# Refining a nanobody against a Campylobacterales phage tail protein

The target was a phage tail protein from Campylobacterales, possibly a single domain of it, and the binder was a 126-residue nanobody. All structures and effects described here are predictions from a structural model, plausible but untested by experiment.

Target sequence: MKKITINGKEVTVREPKVRDMRAVAHHASEEDKEVHLIANLTGMSVDEIDDLSVQDYKKLQKELHDFLA

Starting nanobody: QVQLQESGGGLVMTGGSLRLSCAVSGRTRDVFGMAWFRQAPGKEREFVSGMRFLFGSTYSADSVKDRFTISRDKTKNTVYLQMNSLKPEDTAVYYCAAKTDPGIFKGSDPSVFDYWGQGTQVTVSS

Residues are numbered sequentially along each chain, without an antibody numbering scheme.

The starting design set all three CDR loops against a largely helical surface. In CDR1, the backbones of Arg29 and Val31 hydrogen-bonded to target His65, with Phe32 alongside. In CDR2, Arg52 and Ser57 engaged target Glu30, Leu54 touched target Glu34, Leu64 and Leu68, and Phe55 lay against target Met21, Glu30, Lys33, Glu34 and Leu37. CDR3 reached target Glu31 and the helical face from Val54 to Lys62.

Each step made substitutions in the template, meaning the best design so far, and was compared with it.

## 1. I104L

I104L, in CDR3, was predicted to be tolerated. Leucine rested against target Val54 and Tyr57 just as isoleucine had, suggesting that this hydrophobic patch accepts either branching pattern. With nothing gained, the template kept Ile104.

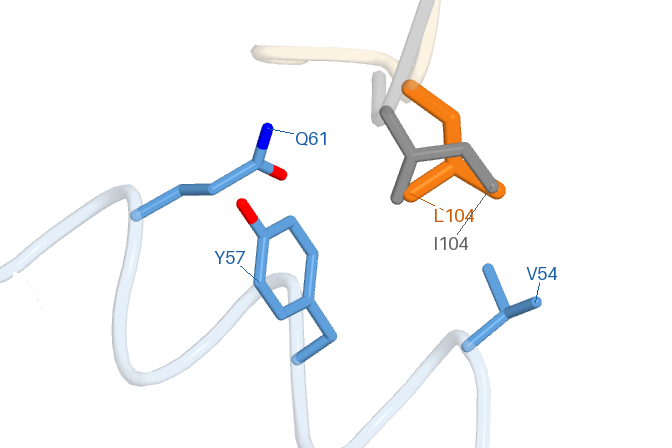
Close-up of I104L with target Val54, Tyr57 and Gln61, showing the old side chain in gray, the new one in orange and target residues in blue. Each close-up shows one of several predicted models, with close polar atoms joined by dashes; the text counts only contacts that most of the models share.

## 2. R52F and G103S

Together, R52F in CDR2 and G103S in CDR3 were predicted to be damaging. Arg52 had formed salt bridges with target Glu30 and Glu34, and the Gly103 backbone had hydrogen-bonded to target Gln61. The variant could not be placed reliably, so lost charge pairing and a crowded loop are only possible explanations. Neither substitution was kept.

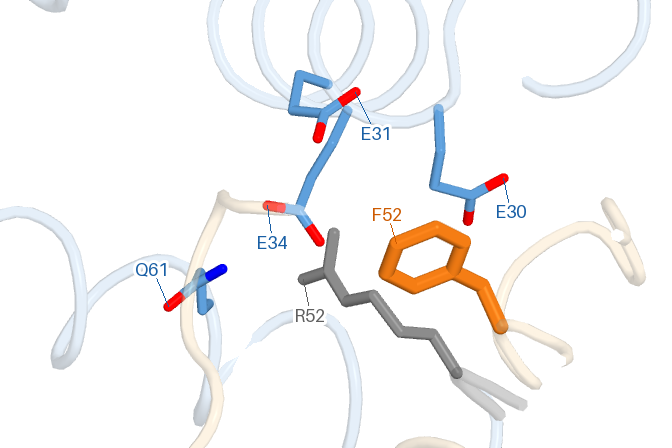
R52F with target Glu30, Glu31, Glu34 and Gln61.

## 3. F32Y

The CDR1 substitution F32Y was predicted to make no appreciable difference. Both rings lay against target Lys62 and His65, and the added hydroxyl found no hydrogen-bonding partner on the target. Phe32 stayed in the template.

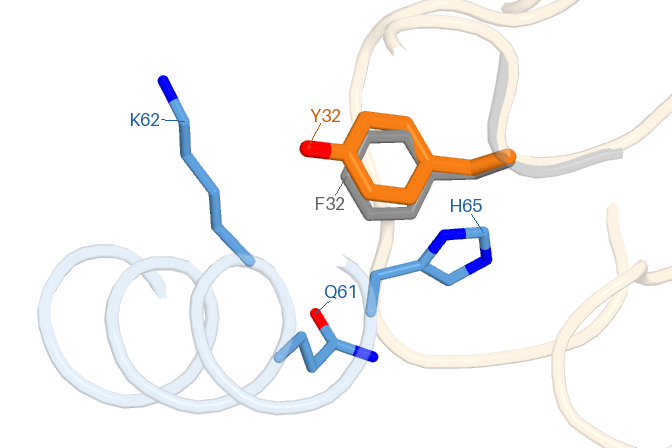
F32Y with target Gln61, Lys62 and His65.

## 4. F105Y

F105Y, in CDR3, was predicted to be tolerated. Tyrosine reproduced the contact that phenylalanine made with target Glu31, without adding a hydrogen bond to its carboxylate. The template was unchanged.

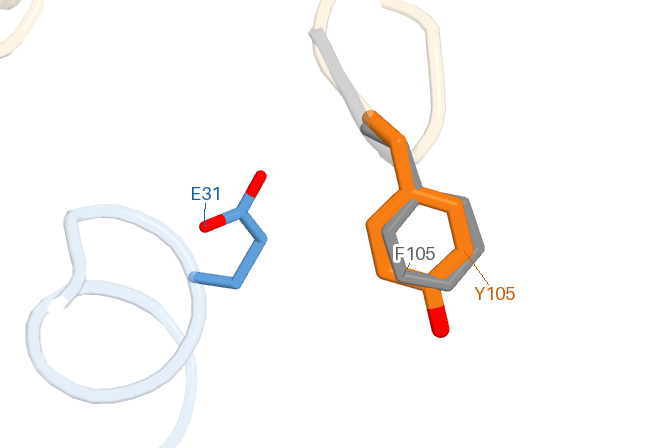
F105Y with target Glu31.

## 5. R29K

For R29K in CDR1, the prediction was neutral. The Arg29 backbone had hydrogen-bonded to target His65, whereas lysine only grazed that residue. The bond apparently mattered little in this setting, but lysine offered no advantage and Arg29 remained.

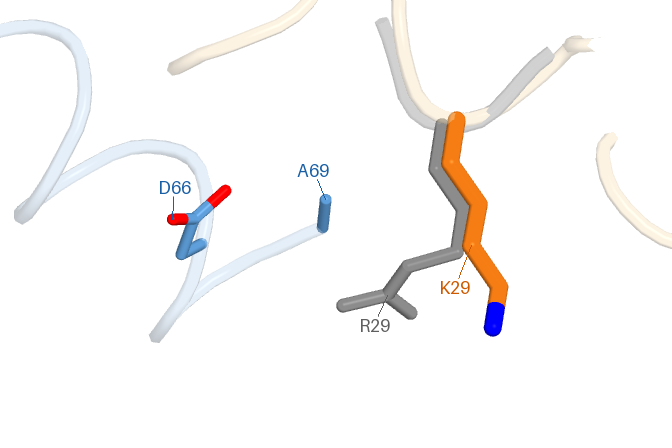
R29K with target Asp66 and Ala69.

## 6. L54N and D101E

Combining L54N in CDR2 with D101E in CDR3 was predicted to stabilize the complex. Leu54 had made nonpolar contacts with target Glu34, Leu64 and Leu68. Asparagine kept the Leu68 contact and settled against target His65, forming a hydrogen bond that leucine's side chain cannot make. At binder position 101, the longer glutamate moved the salt bridge from target Lys58 to Lys62.

Elsewhere, binder Arg29 gained hydrogen bonds to the backbones of target Asp66 and Ala69 and packed against the latter, while binder Arg52 lost its bridge to Glu34. Neither substitution can be credited separately, and both entered the template.

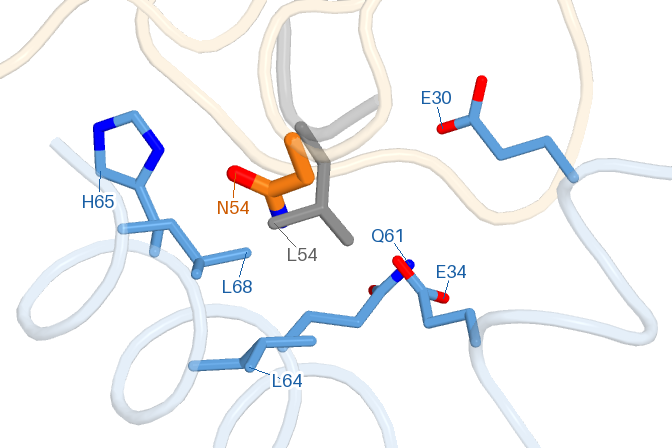
L54N with target Glu30, Glu34, Gln61, Leu64, His65 and Leu68.

## 7. S57G

S57G, in CDR2, was predicted to destabilize the complex. Glycine lacks the hydroxyl suited to bonding with target Glu30, and it scarcely reached that residue. Binder Arg52 regained its bridge to target Glu34 and Phe55 touched target Leu64, but Arg52 stopped packing on Glu30, and the hydrogen bonds from binder Arg29 to Asp66 and Val31 to His65 disappeared. Ser57 probably helped position the wider interface, and it was retained.

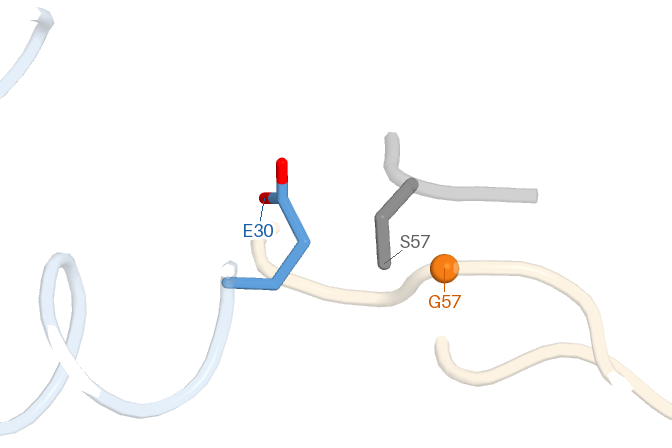
S57G with target Glu30.

## 8. K106Y

The model predicted K106Y, in CDR3, to be tolerated. Lysine had only brushed target Glu31, and tyrosine made no lasting contact. Binder Arg29 lost its bond to the target Asp66 backbone at no evident cost. The template kept Lys106.

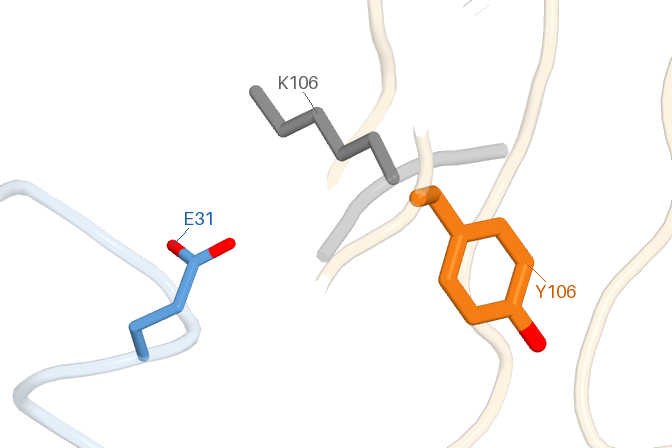
K106Y with target Glu31.

## 9. F32Y

F32Y, now made alongside Asn54 and Glu101, was predicted to be advantageous. Phenylalanine had touched target Lys62 and His65, while tyrosine touched only His65. Binder Asn54 also stopped packing against that histidine. These contacts do not explain the gain, but the contrast with step 3 suggests that a substitution's value depends on its surroundings. Tyr32 joined the template.

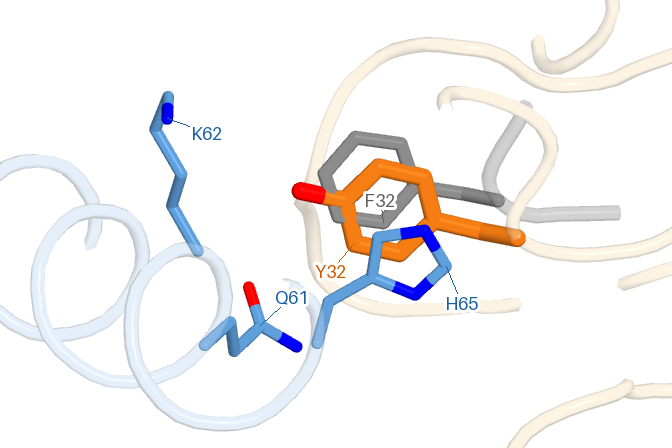
F32Y with target Gln61, Lys62 and His65.

## 10. S57G and G103L

Pairing S57G with G103L was predicted to be severely damaging. The model found no dependable arrangement for the complex. Ser57 had hydrogen-bonded to target Glu30, and the Gly103 backbone to target Gln61. S57G alone had cost less in an earlier template, so a bulky leucine may have added harm by crowding CDR3. Both substitutions were discarded.

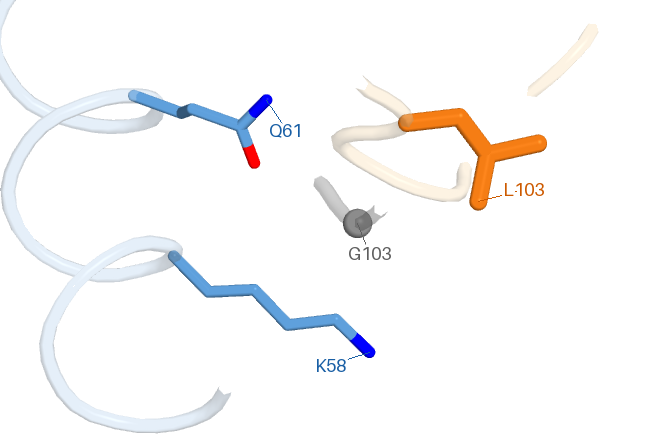
G103L with target Lys58 and Gln61.

## 11. K106Y

In the template carrying Tyr32, K106Y was predicted to leave stability essentially unchanged. Neither lysine nor tyrosine held a steady contact with the target, which fits the neutral result. Lys106 stayed.

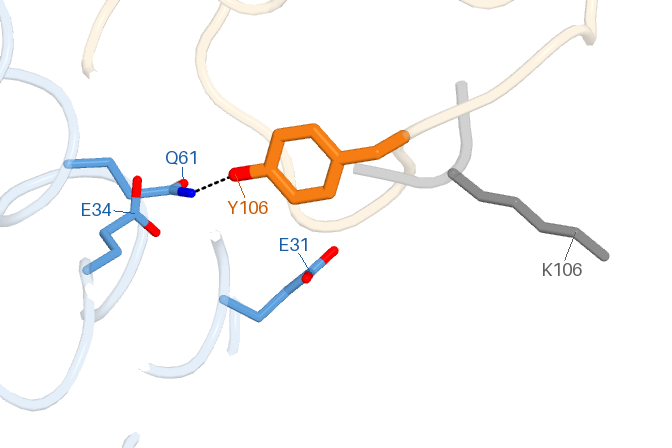
K106Y with target Glu31, Glu34 and Gln61.

## 12. D109P

D109P, in CDR3, was predicted to be damaging. Neither residue engaged the target consistently, yet the backbone hydrogen bond from binder Gly103 to target Gln61 was lost. Proline restricts the backbone and may have reshaped the loop from a distance. Asp109 was retained.

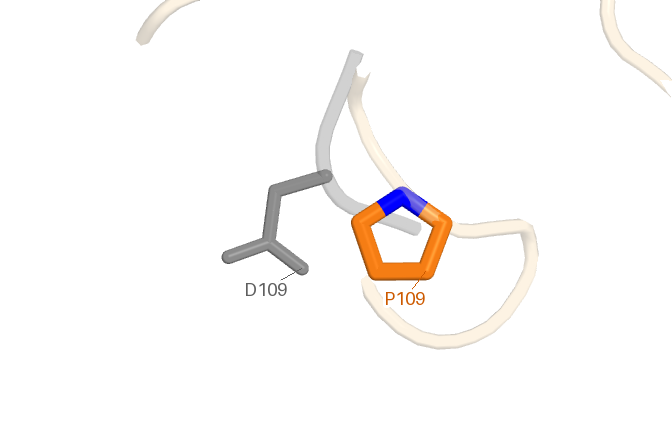
D109P, with no target residue near enough to be drawn.

## 13. F105N and K106Y

The adjacent CDR3 substitutions F105N and K106Y were predicted to be advantageous. Phe105 had by now lost its contact with target Glu31, and neither position touched the target steadily before or after, so the contacts offer no explanation. Because K106Y alone was neutral in this same template, F105N probably contributed, by itself or with the tyrosine. Replacing an unused hydrophobic ring with a polar group may have suited the loop. Both were carried forward.

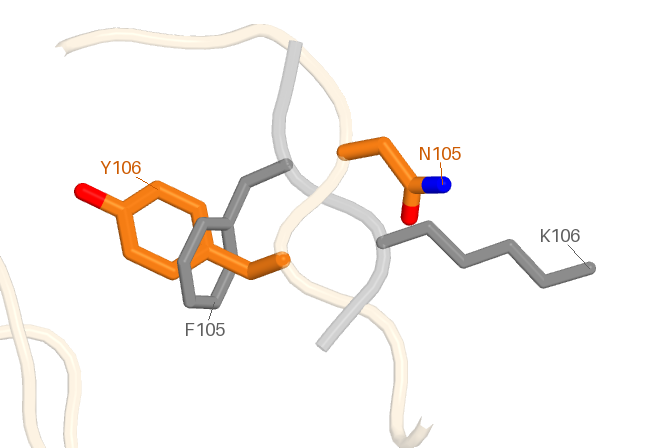
F105N and K106Y, with no target residue near enough to be drawn.

## 14. R52H

R52H, in CDR2, was predicted to stabilize the complex. Arginine had been lying against target Glu30 and forming a salt bridge with Glu31. Histidine kept the Glu30 contact and gave up the bridge. Meanwhile, binder Tyr106 came to rest on target Glu30 and Glu31 and hydrogen-bonded to Glu34. The shorter, still polar histidine plausibly made room for the tyrosine among these glutamates. His52 entered the template.

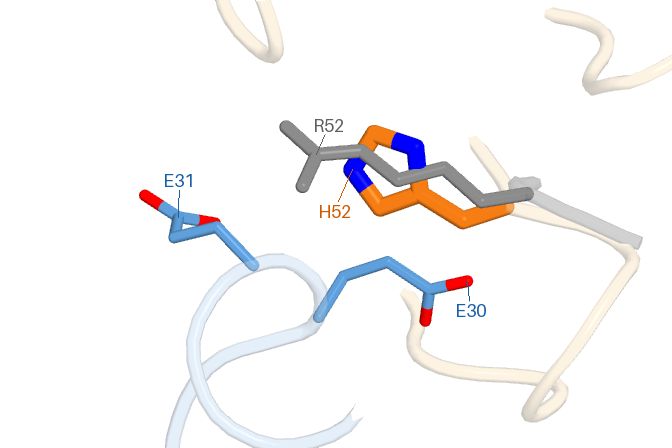
R52H with target Glu30 and Glu31.

## 15. H52R and Y106D

Introducing H52R with Y106D was predicted to destabilize the complex. Arginine recovered the salt bridge with target Glu31, but aspartate kept none of Tyr106's interactions: packing on target Glu30 and Glu31, and hydrogen bonds to Glu34 and Gln61. A short, negative side chain is a poor match for an acidic patch, although reversing step 14 could itself account for the loss. The template kept His52 and Tyr106.

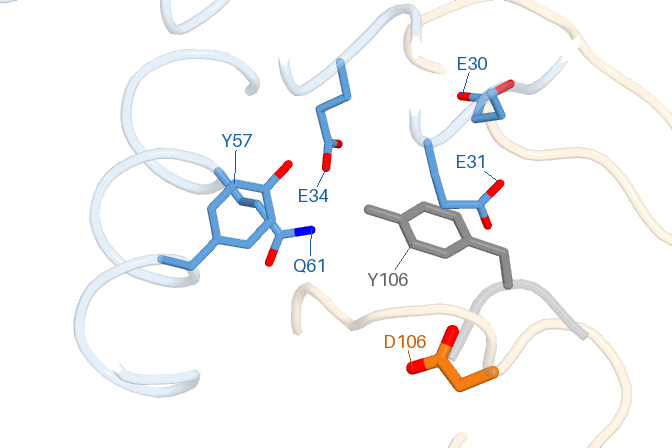
Y106D with target Glu30, Glu31, Glu34, Tyr57 and Gln61.

## 16. V31Y and P102Q

A large destabilization was predicted for V31Y in CDR1 combined with P102Q in CDR3. The Val31 backbone had bonded to target His65, and Pro102 had fitted against target Lys58 and Gln61. With no trustworthy model of the new complex, extra bulk in CDR1 and lost rigidity in CDR3 both remain possible causes. Neither substitution was adopted.

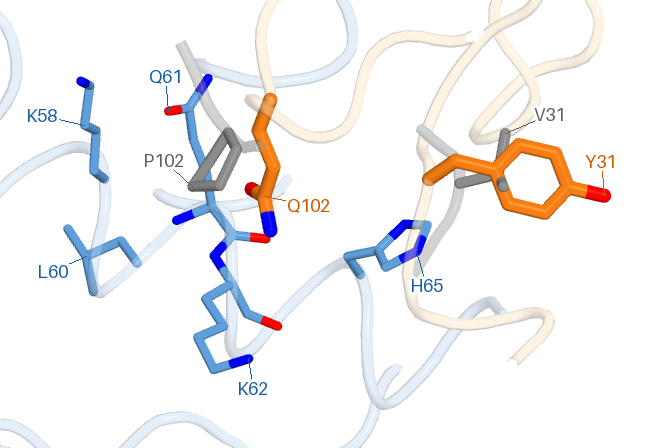
P102Q and V31Y, laid onto the template's pose, with target Lys58, Leu60, Gln61, Lys62 and His65.

## 17. S57Y and P102D

S57Y together with P102D was predicted to be highly damaging. The variant's position on the target was again uncertain. Tyrosine may be too large for serine's place beside target Glu30, and aspartate lacks the ring that proline had laid against target Lys58 and Gln61. Their effects could not be separated, and the template stood.

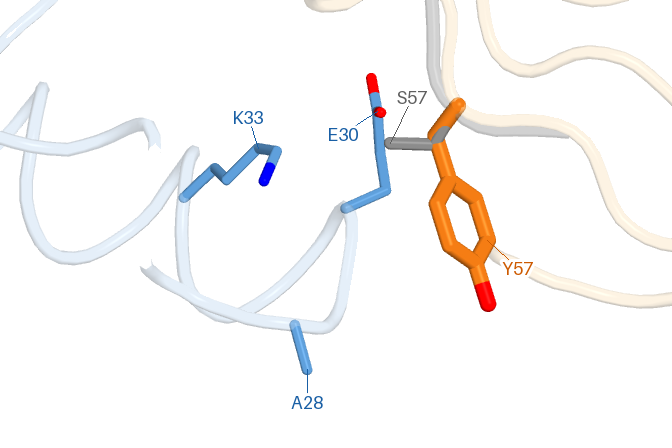
S57Y, laid onto the template's pose, with target Ala28, Glu30 and Lys33.

## 18. S57I and Y106Q

The pair S57I and Y106Q was predicted to be damaging. Isoleucine touched target Glu30 and Lys33 but could not reproduce serine's hydrogen bond to Glu30. Glutamine made only glancing contact with target Glu31, losing the tyrosine's packing and its bonds to Glu34 and Gln61. Either loss could explain the result, and neither substitution was kept.

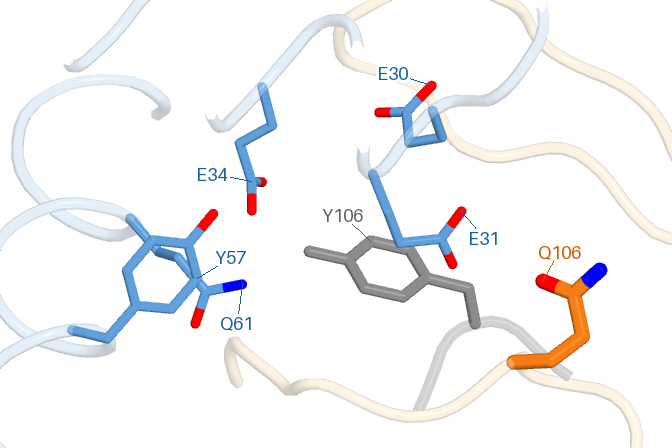
Y106Q with target Glu30, Glu31, Glu34, Tyr57 and Gln61.

## The resulting design

The best design was the template from step 14, carrying F32Y, R52H, L54N, D101E, F105N and K106Y. It was predicted to be far more favorable than the start, and its interface was modelled with confidence.

Final nanobody: QVQLQESGGGLVMTGGSLRLSCAVSGRTRDVYGMAWFRQAPGKEREFVSGMHFNFGSTYSADSVKDRFTISRDKTKNTVYLQMNSLKPEDTAVYYCAAKTEPGINYGSDPSVFDYWGQGTQVTVSS

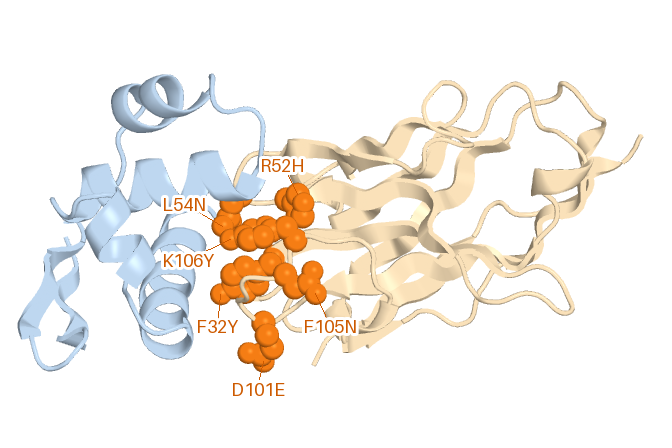
The whole final complex, with the target in pale blue, the binder in pale orange and side chains that differ from the start as orange spheres.

## What this target wants from a binder

Around target Glu30, Glu31 and Glu34, the predictions favored hydrogen bonding and ring packing over arginine's salt bridge: a small hydroxyl at binder Ser57, a compact polar ring at His52, and Tyr106 reaching across to target Gln61. Around target His65, they favored an aromatic Tyr32 and a polar Asn54, supported by backbone bonds from binder Arg29 and Val31.

Hydrophobic contact came from binder Phe55, which was never varied, against target Met21 and Leu37, and from position 104, where isoleucine or leucine suited target Val54 and Tyr57. Binder Glu101 and Asn105 arrived in favorable pairs but made no steady contact in the final interface.

The predictions argued against removing the Ser57 hydroxyl or placing proline at binder position 109. Every variant that replaced binder Pro102, Gly103 or Tyr106 also fared worse, although always with a second substitution, so keeping those residues is the cautious choice.